The starting design is a 63-residue minibinder whose two helices lie against a mostly helical face of its target, the ERV/ALR sulfhydryl oxidase domain of Frog virus 3 putative FAD-linked sulfhydryl oxidase 088R.

Starting design: MGLSPADQEEFEISYLKFMKQLKGLYRYAKKKGDKKNEKLIKKPIEFFKRIFDPLLEKVIAAK

Target: GPFGPSGFGPSMWFTMHSGAAERAIRGGYLTENEKAAWESWLRNLWVCIPCESCRRHYMGIVNAVDFGSVNTGDKVFRLTVDIHNMVNARLNKPHVTLQKAICIY

Here is the predicted structure of the unmutated complex.
Amino acid sequence: GPFGPSGFGPSMWFTMHSGAAERAIRGGYLTENEKAAWESWLRNLWVCIPCESCRRHYMGIVNAVDFGSVNTGDKVFRLTVDIHNMVNARLNKPHVTLQKAICIY
Amino acid sequence: MGLSPADQEEFEISYLKFMKQLKGLYRYAKKKGDKKNEKLIKKPIEFFKRIFDPLLEKVIAAK
């Protein structure tokens, strides 16, 4: 589909990471509105995932996140990287993963 | 603005493409009369715009 095997295609991932990186560069603490927006965005992203088992996996990831502690841009950025890596780990468990592991980093 | 000019350009391209894909999903649900998915997609679009439209505006203004 338009979002790739995970449902999250490169355009979505770059948007997520670059937005979080920009917030991290600005520094300081997130406002309550910013925290709510990031939490809501990440919790609702599953609507973009067509694969049912992929959707359940993603929902498990975000349900385990302590969003209350995510109060700086650096923490948001690390969270987006952690989510991406956990999603990729499930998808990148085919029999040949070396080239894809390089692309992740 | 902390993003490099190259990253600013790539953000603009990536965000607009992502939003076009989401709006396409929304229009498809609406065309099919799928009220459940129409509502489920509309709210995330609003949330994505809240975070990223301000950054898009800064990127466009920097040109």

The binder's first helix runs along target S11, M12, F14 and T15, while its second sets hydrophobic side chains around target W38 and W41. All structures and binding outcomes here are computed, and none is measured. Each variant alters the template, meaning the best design so far. Residues belong to the binder unless marked as the target's.

## Variant 1

M1 grazes target E22, and I51 rests on target A37, W38 and W41. What does M1N/I51L do?

Prediction: The variant scores far below the template. It has no reliable pose, so contacts cannot show which change is responsible.

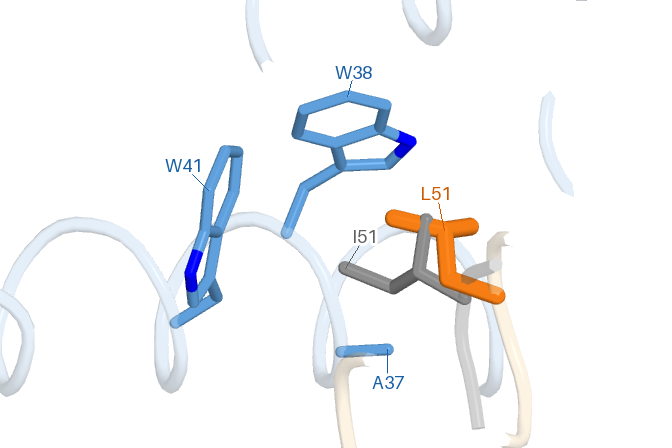
I51L beside target A37, W38 and W41, with the old side chain gray, the new one orange and target residues blue. In every panel, a dashed line is a polar contact in that particular model; the discussion ignores those that don't recur across predictions.

## Variant 2

E10 lies against target F14, and I51 against target A37, W38 and W41. How do two aromatic rings, E10F/I51Y, fare?

Prediction: Predicted binding is far weaker, with no dependable placement of the binder. Extra bulk or the lost charge could be at fault.

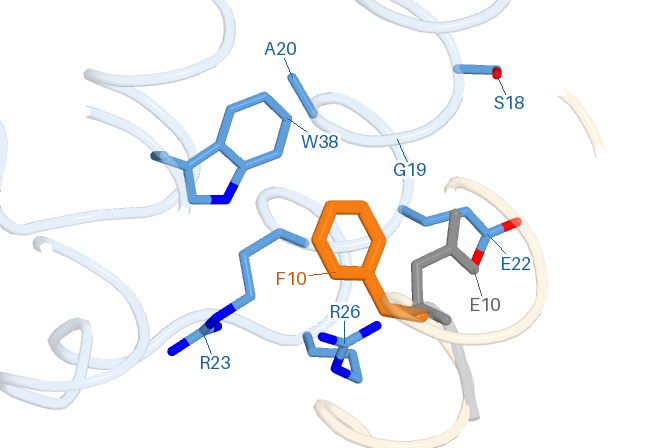
E10F near target S18, G19, E22 and W38, with the old binder laid onto the new pose.

## Variant 3

S14 meets target S11 and F14, while P44 meets target N44 and V47. What follows from S14D/P44V?

Prediction: The pair is predicted to be strongly deleterious, and the pose is uncertain. The effect of adding a charge cannot be separated from that of removing a helix proline.

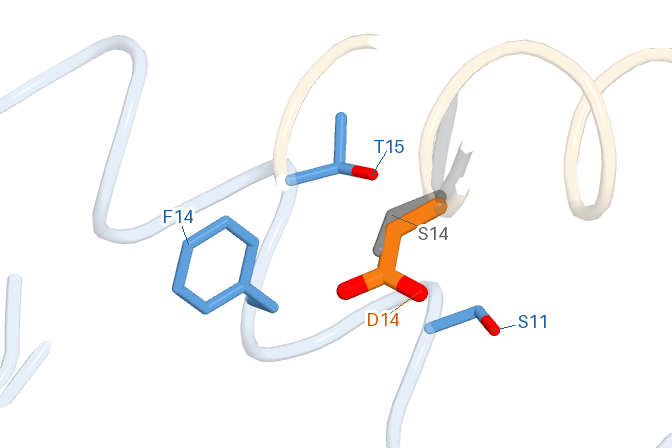
S14D with target S11, F14 and T15.

## Variant 4

L22 sits against target C48, and L25 just reaches target F3. Does L22V/L25F make a difference?

Prediction: It scores level with the template and is not kept. V22 and F25 both contact target C48, while L3 gains target Y105 and D7 gains target I104. These additions may be worth little, or the two changes may offset each other.

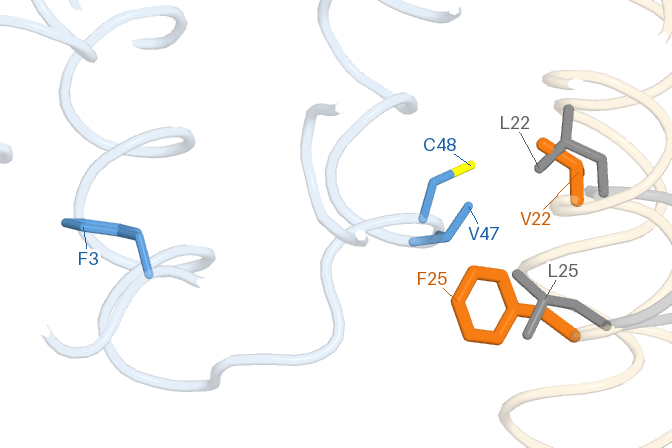
L22V/L25F with target F3, V47 and C48.

## Variant 5

What happens when E10V alone puts a short hydrophobic side chain where glutamate meets target F14?

Prediction: The variant is predicted to bind far more weakly, and no trustworthy pose emerges. Glutamate's length, charge or greater helix propensity may matter here. An aromatic neighbor does not automatically call for a hydrophobic partner.

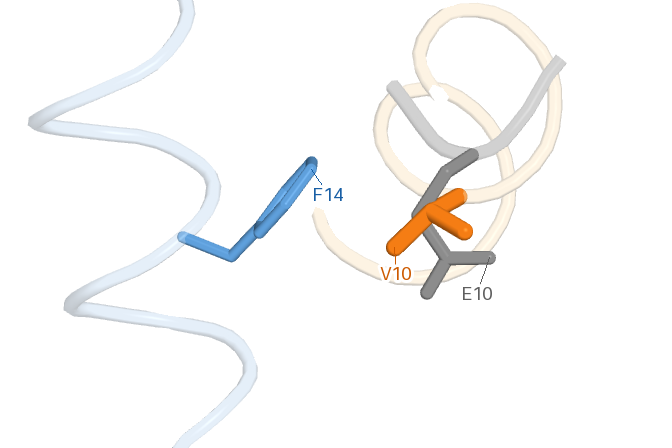
E10V beside target F14.

## Variant 6

E10 touches target F14, and K17 touches target S11. How does E10M/K17Q, with long but uncharged side chains, compare?

Prediction: It scores below the template, without a settled pose. Length alone may be insufficient at position 10, although K17Q could also account for the loss.

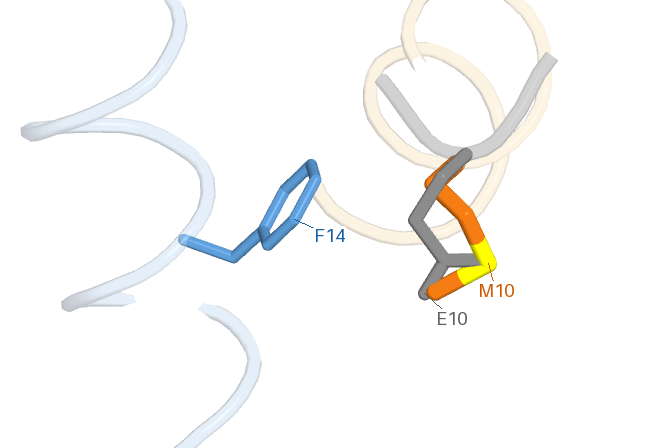
E10M next to target F14.

## Variant 7

The small S14 fits against target S11 and F14. What is the effect of S14L?

Prediction: Predicted binding is much weaker. There is no reliable pose to explain why, but a branched, wholly nonpolar side chain may fit this spot poorly.

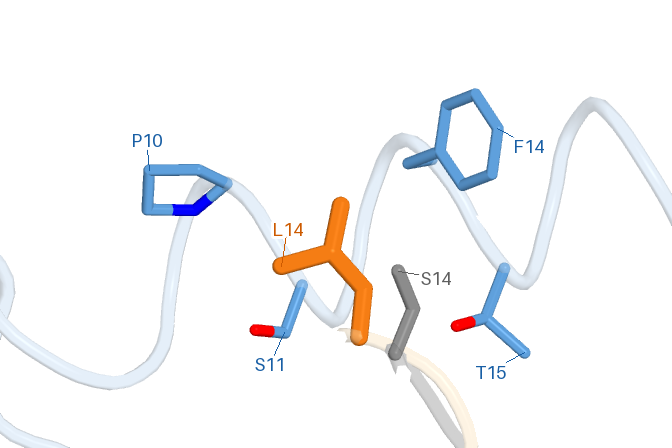
S14L among target P10, S11, F14 and T15.

## Variant 8

D7 only brushes target F14, while I51 contacts target A37, W38 and W41. Where does D7V/I51L rank?

Prediction: It scores far above the template and replaces it. V7 rests on target F14, L51 keeps isoleucine's partners, and L3 gains target A21. Exchanging a carboxylate for a nonpolar group beside the aromatic ring plausibly helps. I51L also appears in the low-scoring variant 1, which points toward D7V, but neither change is tested alone.

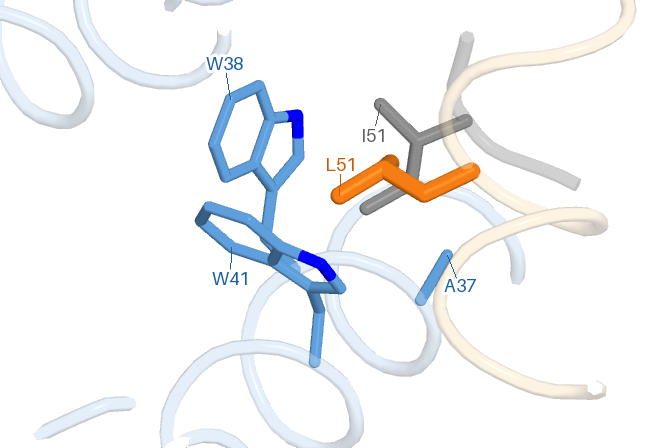
I51L against target A37, W38 and W41.

## Variant 9

G2 skims target I25, and S14 still meets target S11 and F14. What do the lysines of G2K/S14K bring?

Prediction: The variant is predicted to bind worse. K2 remains marginal, K14 adds target P10, M1 and L3 reach target I25, and V7 reaches target Y105. However, Y15 loses its packing and backbone hydrogen bond with target T15, and L40 leaves target W46. The binder seems to shift into a less favorable seat.

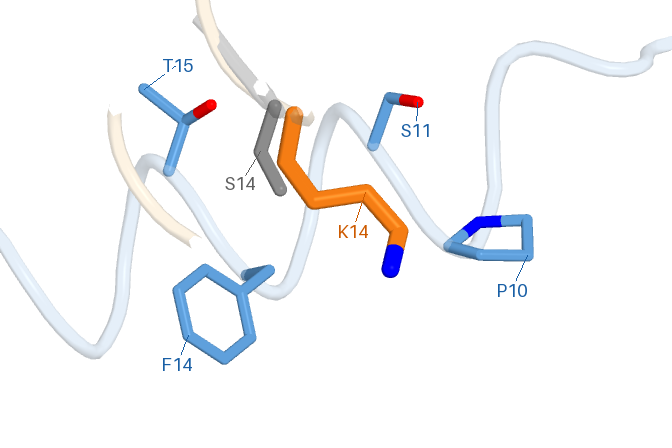
S14K with target P10, S11, F14 and T15.

## Variant 10

In the current template, L22 makes only glancing contact with target V47 and C48. What does L22V do by itself?

Prediction: The change is predicted to be beneficial and joins the template. V22 hardly touches target C48, so its own contacts do not explain the gain. Elsewhere F18 picks up target W41 and F52 picks up target G19, suggesting that the smaller residue lets the helices settle better.

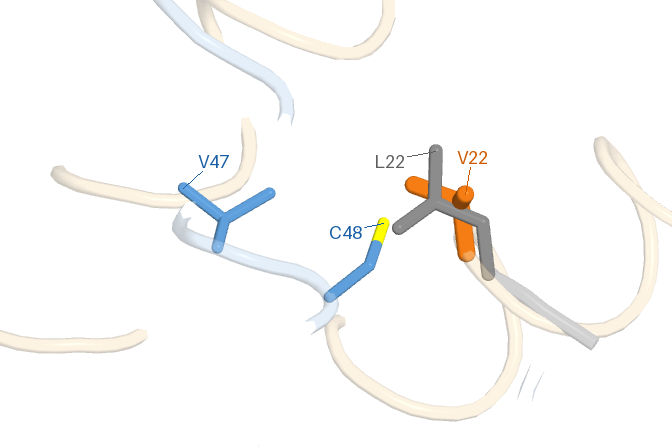
L22V near target V47 and C48.

## Variant 11

Q21 hydrogen-bonds to the backbone of target G7 and leans on target F8, while I41 has no steady target partner. How does Q21R/I41A fare?

Prediction: Predicted binding is about the same, and the template stays. R21 bonds to the backbone of target C48 instead, and A41 grazes target V47. L25 and Y28 reach target P2, and L25 gains target V47 as P44 and F48 lose it. The exchanges appear to balance.

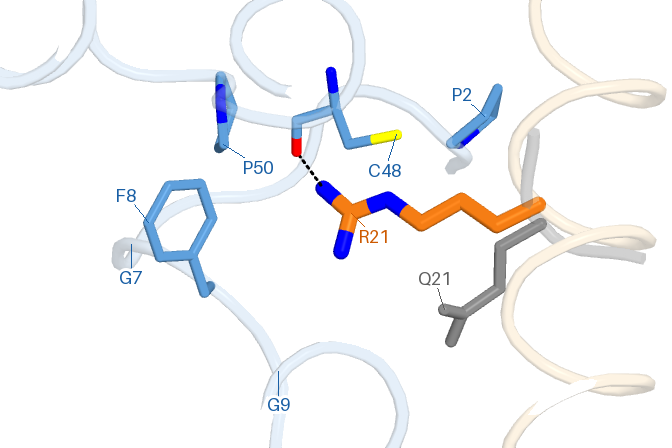
Q21R with target P2, G7, F8 and C48.

## Variant 12

V22 lightly touches target C48, and F47 lies over target S40 and N44. What comes of making both polar with V22T/F47D?

Prediction: The variant is predicted to bind slightly more tightly and becomes the template. T22 still only grazes target C48. D47 nestles against target S40 and W41, hydrogen-bonding to the former and to the backbone of the latter. L40 and I41 gain target V47, F18 trades target W41 for target S11, and Y15 and P44 lose some packing. The new bonds may narrowly outweigh the losses, though neither change is isolated.

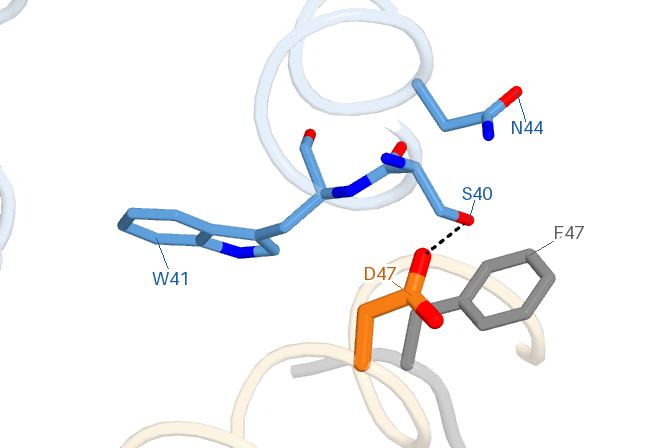
F47D beside target S40, W41 and N44.

## Variant 13

F18 contacts target S11, M12 and L45, and L40 contacts target W46 and V47. What is expected of F18G/L40F?

Prediction: It is predicted to bind far worse. G18 scarcely reaches target M12, and F40 has no steady target contact. The N-terminal contacts also rearrange, with L3 leaving target A21 and E22, and A6 replacing V7 on target F14. Glycine probably leaves a cavity and loosens the helix, but L40F may share the blame.

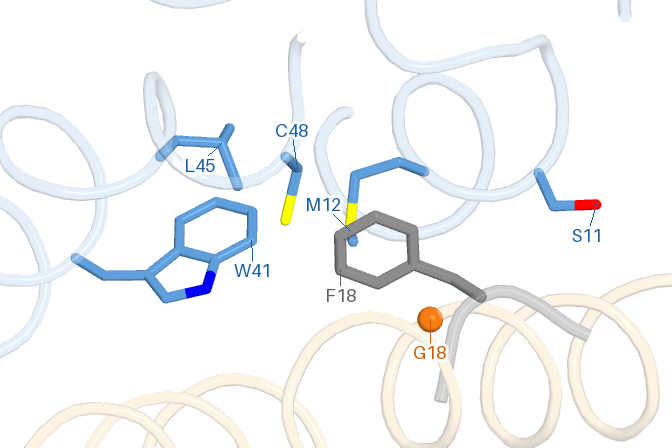
F18G among target S11, M12, W41, L45 and C48.

## Variant 14

F48 rests against target T15 and W41. How does the interface respond to F48E?

Prediction: The change is predicted to be neutral and is not carried forward. E48 still contacts target W41, while Y15 gains packing against target T15 and F18 gains target T15 and W41. These neighboring rings may compensate for the missing one.

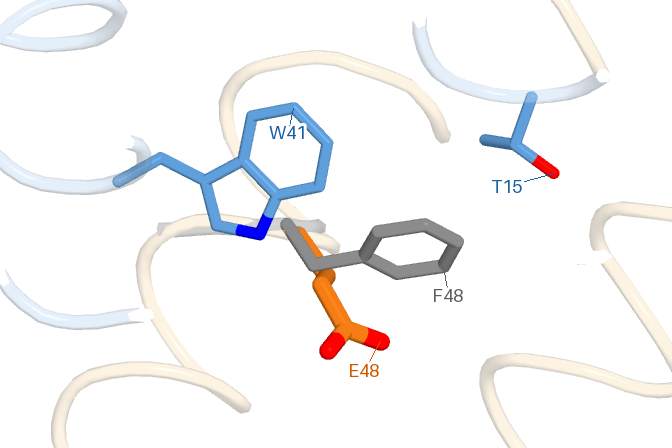
F48E with target T15 and W41.

## Variant 15

S14 adjoins target S11 and F14, and K43 lies along target N44. Where does S14D/K43Q land?

Prediction: It scores about even with the template, which is retained. D14 keeps serine's partners, and Q43 keeps target N44 while adding a hydrogen bond to target S40. L25 gains target P2, but F18 loses target S11 and P44 loses target C48. Aspartate is tolerated here, so the loss in variant 3 may reflect P44V or the different surrounding sequence.

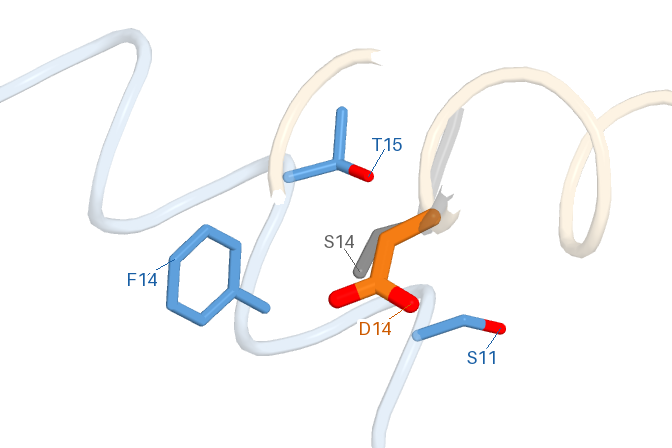
S14D beside target S11, F14 and T15.

## Variant 16

L51 sits on target A37, W38 and W41. What does a carboxylate, L51E, do there?

Prediction: This change is predicted to be strongly deleterious. E51 keeps target A37 and W41 but loses target W38. Among other shifts, L40 and I41 come away from target V47. The likely cost is placing a charge against a nonpolar patch that leucine covers well.

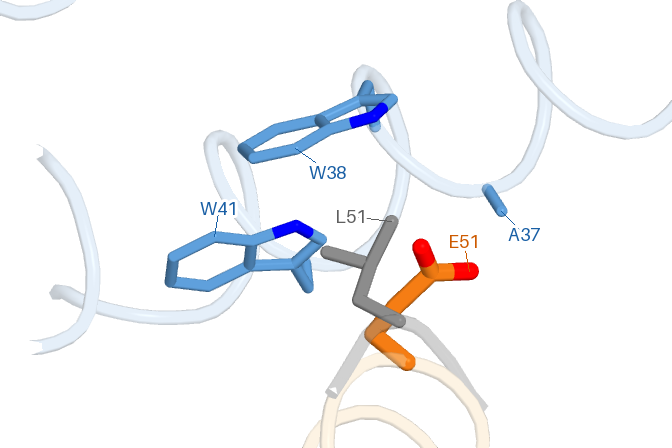
L51E against target A37, W38 and W41.

## What the target wants

The best design overall is variant 12, which carries D7V/L22T/F47D/I51L. It has a confidently modelled interface and is predicted to bind far better than the start.

Final design: MGLSPAVQEEFEISYLKFMKQTKGLYRYAKKKGDKKNEKLIKKPIEDFKRLFDPLLEKVIAAK

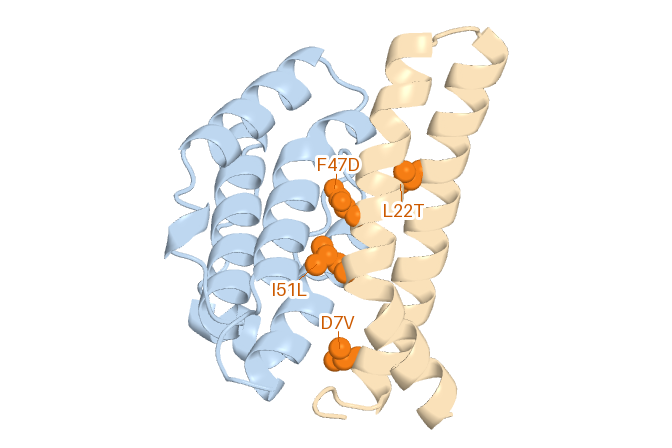
The final complex, with the target pale blue, the binder pale orange and side chains that differ from the start as orange spheres.

The predictions favor hydrophobic cover for target A37, W38 and W41, supplied by L51 with the untested F52 alongside. On the first helix they favor glutamate at position 10 and, judging from paired changes, valine at 7 against target F14 and a large ring at 18 against target M12 and L45.

Near target C48, a side chain smaller than leucine is preferred at position 22. Threonine there, together with an aspartate at 47 that hydrogen-bonds to target S40 and W41, gives a slight further predicted gain. Serine remains a sound choice at 14, where aspartate is tolerated in one setting.

The clearest changes to avoid are E10V, S14L, L51E and the pair F18G/L40F. Charge has to be judged site by site: positions 48 and 51 both touch target W41, yet glutamate is predicted to be neutral at the first and very costly at the second.